A review of antibody substitutions against a DUF1508 domain-containing protein

The target was a DUF1508 domain-containing protein from a Sphingobacteriales bacterium, possibly a single domain of it: MPIYRIVFANNTIVSCEEDTQNRPLNTDVYYEKDGQGRLMFAYIKAETFVEAVVMASDLMEQAAKSASLPSKERT

The starting antibody Fv, numbered sequentially along each chain, was: VH: EVQLEESGPELVRPGTSVKISCKASGYDFRRTVIGWVKQRPGHGFEWIGDIIIVIDKTTNNEKFRGKAILTADTSSSTAYMQLSSLTSEDSAVYFCARSIDPGEPIDYWGQGTSVTVSS VL: DIVLTQAAFSNPVTLGASASISCRSSKSLLDSRGKNKLYWYLQKPGQSPQLLIYQGSNRFSGAPDRFSGSGSGTDFTLRISRVEAEDVGVYYCAQGLEDLITFGGGTKLEIK

This is the structural model for those sequences.
């Protein structure tokens, strides 16, 4: 299953590209946040580009809902 | 079942604009690309452009820059194409088209919208 | 732009015979994964187009098994075994290799 690298900025998806480095991924979604709790990037296992972007969009929505609670950096 | 239902036929004057709608049902509208295709009698098909719904990203054929504007409304599962500054060259059948991903084939087509520009 | 070339008419065929429709691309349609980004559509009279073949040779769900695609790179063929009256229409090839989707001019299947 392809892995996509998604870059975030200003609560938007800036880029989504297939990761050709064959990065090992323990979960379907891995992400990191900056020191202010904003999403920086994610690695997402998905069959298609559109599916990866939908999953990234859902991740941003979940992060917004959890702004007042501790968030997990892994799913 | 996946369905794409386009708005009805349009008879319009030169120099005006028209907006065609394409309502999707039977699947998650966010998980697709919606494209638009022009068919004139005897001329085959021309790809106008498409929109990746979830990020509202459009790609337009350069031939249609300034002619066609593509938008979508996720709350109503509807895509739109607005054609402006209409001339007789814009008289055609216009199809909305679904694909699962950029560069993937169109797996579902709308029924087509006939636009007739007459002076 | 990638140009796809088709003859406007097929050789007329009798019902039950085989037909072949050719499509030639101005540029190789192999992507970086070795997949041919070439698709075949049928538009029956008065209907919207329907997908028959994707990636050059893969039959789309619901397409009759008498339709087959072959070829690679720049030259592609759609074959119809045991042609039926319902197969009448215009067959288009299309490419999805580049952002700009392009279509062949279409080939009308004729039954004599």
């Amino acid at each position: 299953m392809p892995i996509y690298r998604i870059v975030f900025a200003n609560n938007t998806i800036v880029s989504c590209e297939e990761d050709t480095q064959n990065r090992p991924l323990n979960t379907d979604v891995y992400y990191e946040k900056d020191g202010q709790g904003r999403l920086m990037f994610a690695y997402i296992k998905a069959e298609t580009f559109v599916e990866a972007v939908v999953m990234a969009s859902d991740l941003m929505e979940q992060a917004a809902k959890s702004a007042s609670l501790p968030s997990k950096e892994r799913t | 079942e996946v369905q794409l239902e386009e708005s009805g036929p349009e008879l319009v004057r030169p120099g005006t604009s028209v907006k065609i709608s394409c309502k999707a049902s039977g699947y998650d509208f966010r998980r697709t690309v919606i494209g638009w295709v022009k068919q004139r009698p005897g001329h085959g098909f021309e790809w106008i452009g498409d929109i990746i719904i979830v990020i509202d990203k459009t790609t337009n054929n350069e031939k249609f820059r300034g002619k066609a504007i593509l938008t979508a409304d996720t709350s109503s599962s509807t895509a739109y194409m607005q054609l402006s500054s209409l001339t007789s060259e814009d008289s055609a059948v216009y199809f909305c088209a679904r694909s699962i991903d950029p560069g993937e084939p169109i797996d579902y087509w709308g029924q087509g919208t006939s636009v007739t520009v007459s002076s | 732009d990638i140009v796809l070339t088709q003859a406007a008419f097929s050789n007329p065929v009798t019902l039950g015979a085989s037909a072949s429709i050719s499509c030639r691309s101005s540029k190789s349609l192999l992507d970086s994964r070795g997949k041919n980004k070439l698709y075949w559509y049928l538009q029956k009279p008065g209907q919207s187009p329907q997908l028959l073949i994707y990636q050059g040779s893969n039959r789309f769900s619901g397409a009759p098994d008498r339709f087959s695609g072959s070829g690679s790179g720049t030259d592609f063929t759609l074959r119809i075994s045991r042609v039926e009256a319902e197969d009448v229409g215009v067959y288009y090839c299309a490419q999805g290799l580049e952002d700009l989707i392009t279509f062949g001019g279409g080939t009308k299947l004729e039954i004599k």

All structures and effects on binding described here were computed, not measured, and may be mistaken.

The first round combined heavy-chain R30L and V33A, and the variant ranked worse than the starting design. Both positions lie in CDR-H1. R30 had formed a salt bridge with target D58 and a hydrogen bond to target S57, while V33 had only grazed target V50. Leucine can make neither polar interaction, and alanine has less reach than valine. The model could not place the variant reliably, so either loss may have mattered. The starting design remained the incumbent.

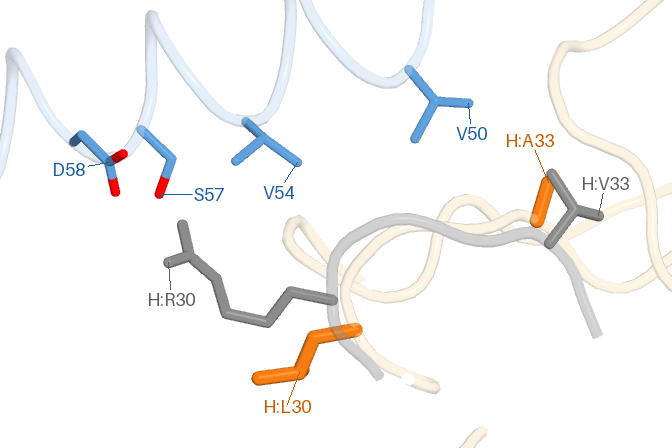
Heavy-chain R30L and V33A near target V50, V54, S57 and D58, with old side chains in gray, new ones in orange and target residues in blue. Here and below, any dashes link polar atoms that lie close in one sampled model; only those that persist from model to model count as bonds in the text.

Heavy-chain R30F and R31I came next and were predicted to weaken binding. This pair replaced both the arginine that engaged target S57 and D58 and its neighbor, which had rested against target V54. No dependable pose emerged. Stripping positive charge from a loop facing an acidic residue was a plausible cause, though the two substitutions could not be judged separately.

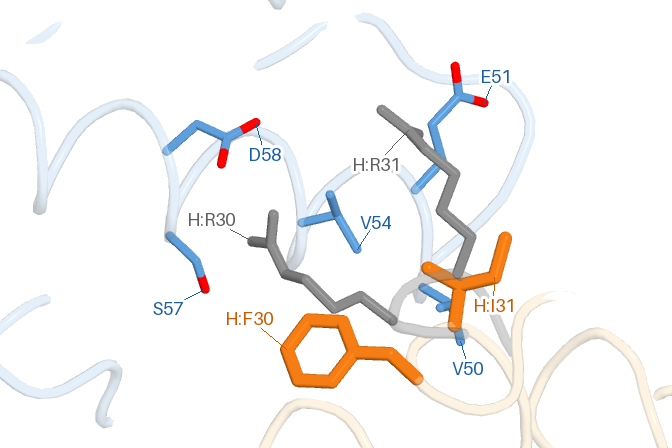
Heavy-chain R30F and R31I with target V50, E51, V54, S57 and D58.

With heavy-chain I100V, in CDR-H3, the ranking was essentially unchanged. Isoleucine had brushed target V50, and valine brushed both T48 and V50. Trimming a methyl group from so marginal a contact apparently mattered little, and the incumbent stayed.

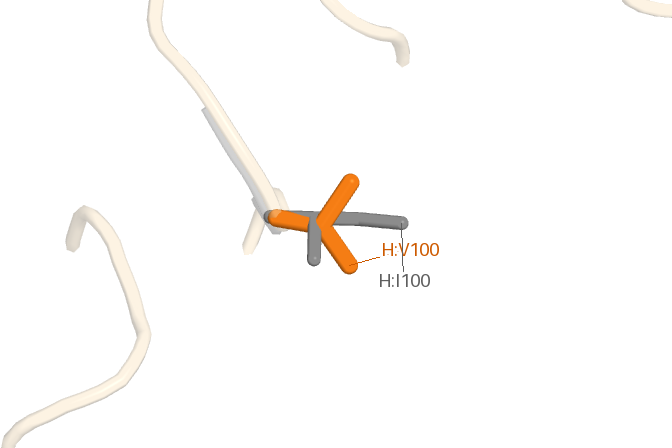
Heavy-chain I100V, with no target residue near enough to be drawn.

The fourth round paired heavy-chain I55F with light-chain R33I and underperformed in silico. I55, in CDR-H2, had lain against target V53, and R33, in CDR-L1, had formed a salt bridge with E18 on a target strand. The variant's placement was uncertain. Isoleucine cannot pair with a glutamate, and a rigid phenyl ring may have fitted poorly beside V53, but neither explanation was tested alone.

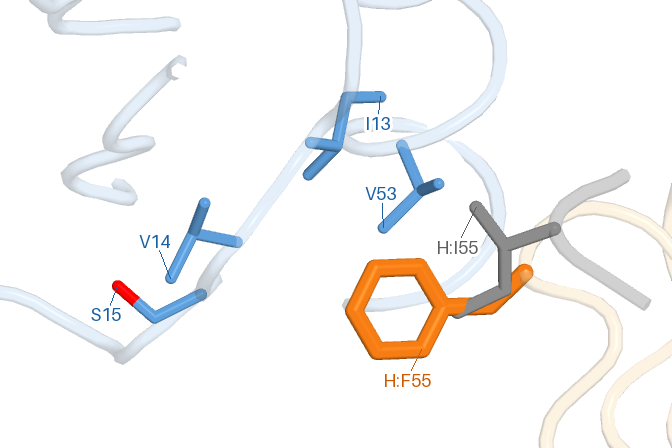
Heavy-chain I55F with target I13, V14, S15 and V53.

Heavy-chain I100L together with light-chain R33K gave a design that was expected to be a stronger binder. Lysine kept the positive charge and the salt bridge to target E18, and leucine touched target V50 as lightly as isoleucine had. These nearly unchanged contacts did not explain the gain. Both substitutions were carried forward in the new incumbent.

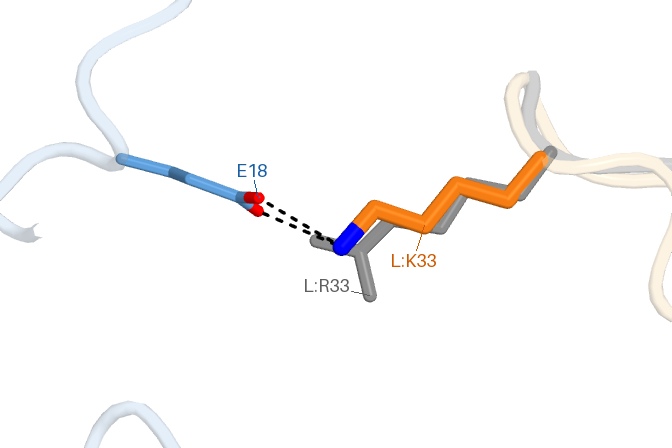
Light-chain R33K with target E18.

Round six introduced heavy-chain V54Q and D101E, leaving the design far less likely to bind, by the model. Heavy-chain V54, in CDR-H2, had nestled against target V53 and V54. D101, in CDR-H3, had sat against target T48 and F49 and hydrogen-bonded to the backbone of F49 and V50, at the start of a helix. The variant had no trustworthy pose. Glutamine brought a polar amide to a hydrophobic patch, while glutamate kept the charge but held it one carbon farther out. Either could have spoiled the fit.

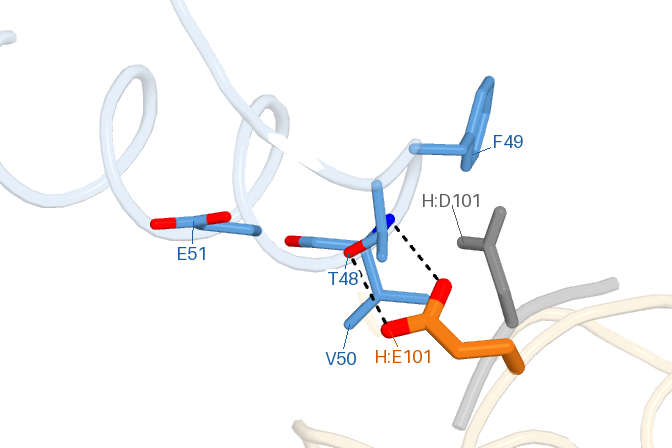
Heavy-chain D101E with target T48, F49, V50 and E51.

A design carrying heavy-chain R30F and D101Y also ranked far worse. It gave up the arginine's salt bridge to target D58 along with the carboxylate that met the backbone of target F49 and V50, and the model settled on no convincing arrangement. Aromatic rings probably could not stand in for these charged groups, although each one's share of the decline was unknown.

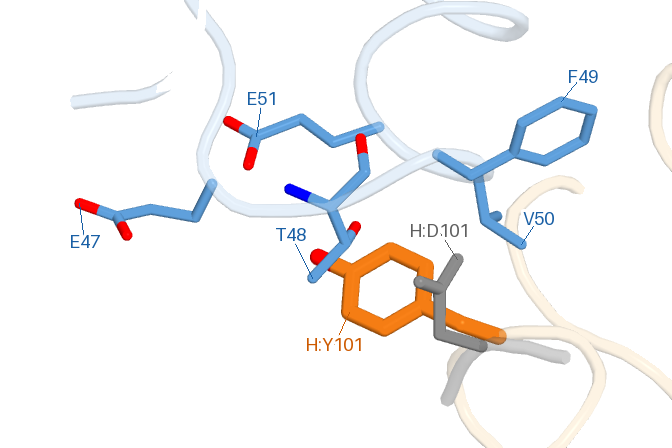
Heavy-chain D101Y, laid onto the earlier design's pose, with target E47, T48, F49, V50 and E51.

Heavy-chain V33M, tried alone, outperformed the incumbent in silico. Where valine had only skimmed target V50, methionine packed against it properly. The longer, flexible, nonpolar side chain appeared to close a gap between CDR-H1 and the helix. M33 was kept, and this design became the incumbent.

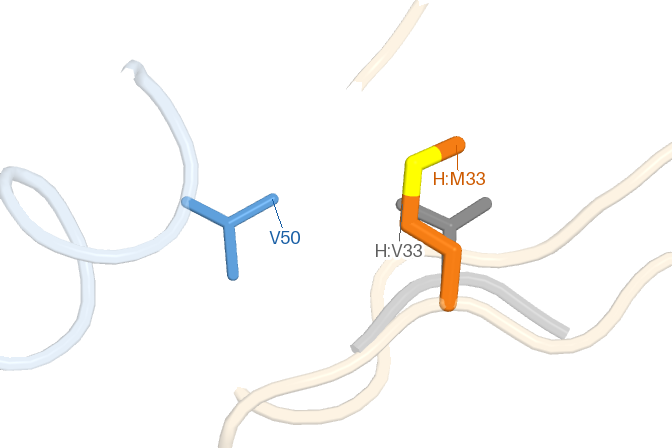
Heavy-chain V33M with target V50.

The ninth round, heavy-chain L100K with P102V, was predicted to weaken binding sharply. L100 had been in slight contact with target V50, and P102 had leaned on target F49. No reliable pose remained. Lysine put a charge near a hydrophobic surface, and removing proline may have loosened the CDR-H3 backbone on the other side of D101. Both readings were plausible, and the pair did not distinguish them.

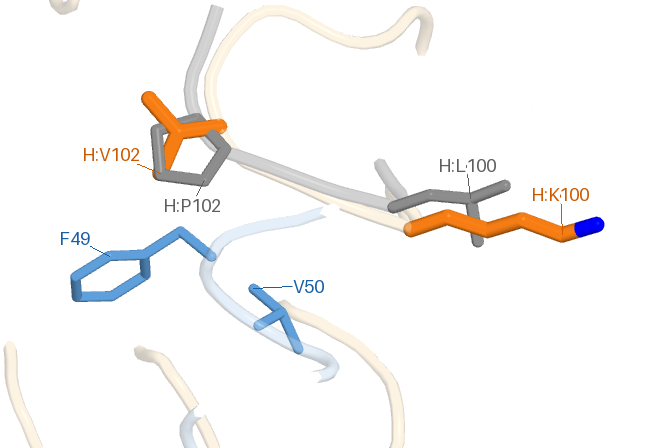
Heavy-chain L100K and P102V with target F49 and V50.

Combining heavy-chain I52A and L100D likewise produced a design expected to be a much weaker binder. I52, in CDR-H2, had been seated against target F49, and L100 had been at the edge of V50. The model could not position this variant with confidence. Alanine removed most of a hydrophobic side chain and aspartate added a negative charge beside D101, so lost packing, an unfavorable charge or both may have been responsible.

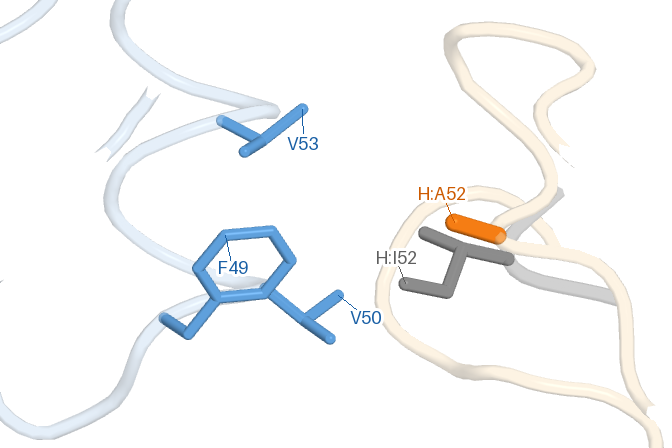
Heavy-chain I52A with target F49, V50 and V53.

In round eleven, heavy-chain D101N on its own ranked far worse. Asparagine still lay against target T48 and hydrogen-bonded to the backbone of V50, and it even gained a hydrogen bond to T48 and packing against V50. However, it lost both the packing and the backbone hydrogen bond with F49. The first turn of a helix exposes backbone NH groups and carries a partial positive charge, which suits a carboxylate better than a neutral amide. Taken with the glutamate and tyrosine variants, this suggested a need for both the charge and the short reach of aspartate, though only asparagine was tested in isolation.

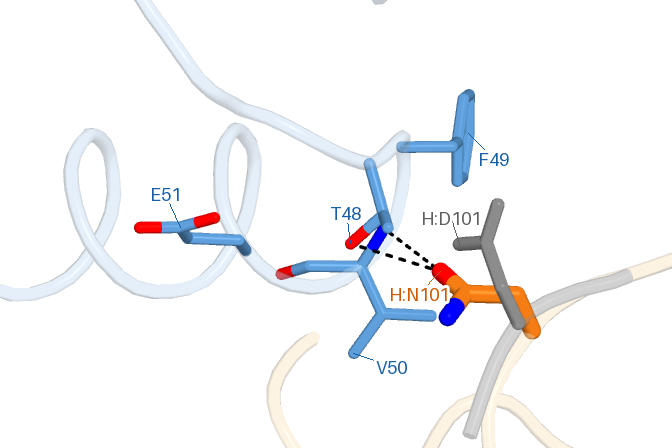
Heavy-chain D101N with target T48, F49, V50 and E51.

Heavy-chain L100V underperformed in silico. Valine made faint contact with target T48 and V50, where leucine had made faint contact with V50 alone. Elsewhere, heavy-chain R30 lost its hydrogen bond to target S57, a bond that came and went among the incumbents too. The local contacts offered little explanation. Since valine had earlier matched isoleucine, the result hinted that leucine contributed in round five, albeit in a different background.

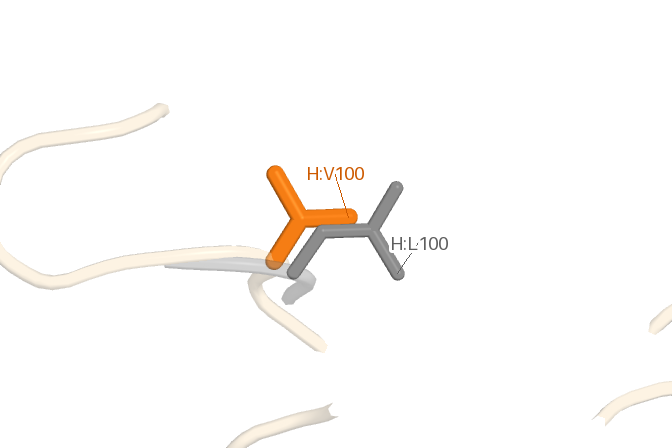
Heavy-chain L100V, with no target residue within drawing range.

Heavy-chain L100W left predicted binding about the same. Despite its size, tryptophan only grazed target T48 and V50, and heavy-chain P102 lost its contact with target F49. The position seemed to have room for bulk without turning it into useful packing. The incumbent kept its leucine.

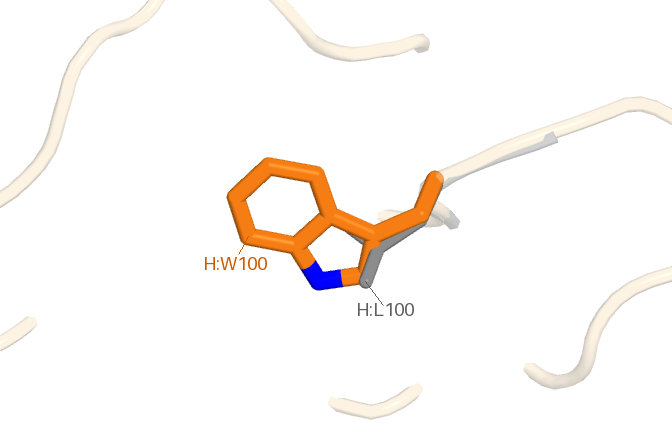
Heavy-chain L100W, shown without target residues because none is close enough.

Round fourteen made two CDR-H2 substitutions, heavy-chain I52L and D56G, and the result was more likely to bind, by the model. Isoleucine had contacted target F49, whereas leucine settled against V50 and V53. Position 56 had no persistent contact with the target as either aspartate or glycine. Leucine's different branching may have suited the two valines, and glycine may have relaxed the loop or removed an unhelpful charge. Neither could be credited alone, and both entered the incumbent.

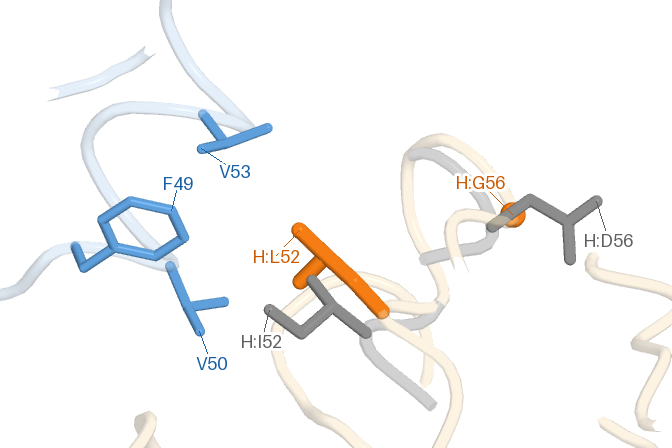
Heavy-chain I52L and D56G with target F49, V50 and V53.

Heavy-chain S99I with light-chain K35I ranked about level with the incumbent. Neither position, in CDR-H3 and CDR-L1 respectively, held a lasting contact with the target before or after, so the added hydrophobic groups seemingly had nothing to engage. The salt bridge from light-chain K33 to target E18 disappeared without an evident net cost. The pair was not adopted.

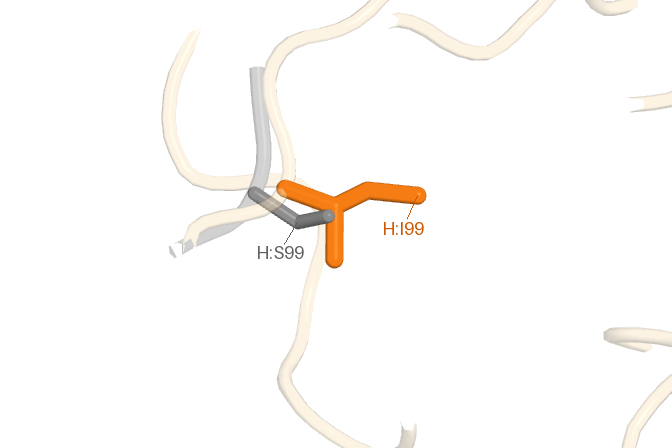
Heavy-chain S99I, with no target residue near enough to appear.

The best design overall was the incumbent from round fourteen, carrying heavy-chain V33M, I52L, D56G and I100L and light-chain R33K: VH: EVQLEESGPELVRPGTSVKISCKASGYDFRRTMIGWVKQRPGHGFEWIGDILIVIGKTTNNEKFRGKAILTADTSSSTAYMQLSSLTSEDSAVYFCARSLDPGEPIDYWGQGTSVTVSS VL: DIVLTQAAFSNPVTLGASASISCRSSKSLLDSKGKNKLYWYLQKPGQSPQLLIYQGSNRFSGAPDRFSGSGSGTDFTLRISRVEAEDVGVYYCAQGLEDLITFGGGTKLEIK

It ranked far better than the starting design, although its predicted interface was only moderately confident. In that model, heavy-chain R31 also formed a salt bridge with target E51, which it had not done at the start.

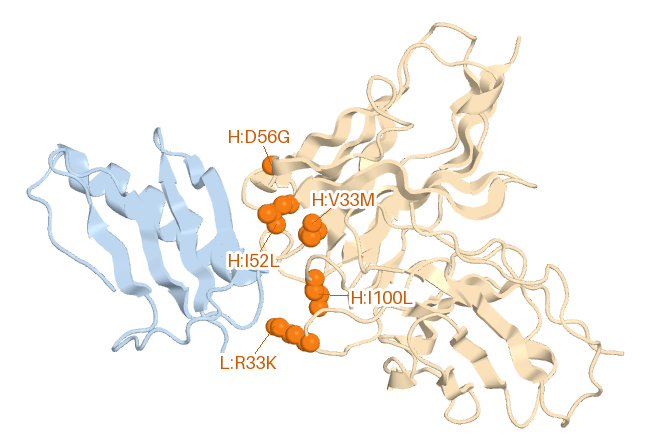
The whole final complex, with the target in pale blue, the binder in pale orange and side chains that differ from the start as orange spheres.

The predictions favored a binder that covered the target's hydrophobic helical face of F49, V50, V53 and V54 with nonpolar side chains: heavy-chain M33 long enough to reach V50, L52 against V50 and V53, V54 and I55 farther along the helix, and P102 against F49. The clearest requirement was aspartate at heavy-chain 101, meeting the backbone at the start of the helix. Around this core they favored positive residues, with heavy-chain R30 opposite target D58, heavy-chain R31 opposite E51 and light-chain K33 opposite E18, although the last bridge appeared dispensable in one variant. At heavy-chain 100, leucine served as well as tryptophan and better than valine.

Above all, the predictions argued against replacing heavy-chain D101, even with a close relative. On the weaker evidence of paired substitutions, they also disfavored exchanging the salt-bridging residues for hydrophobic ones, shrinking heavy-chain 33 or 52 to alanine, enlarging heavy-chain I55 to phenylalanine, removing heavy-chain P102, and placing polar or charged side chains at heavy-chain 54 or 100. Extra hydrophobic bulk that did not reach the target brought no predicted benefit.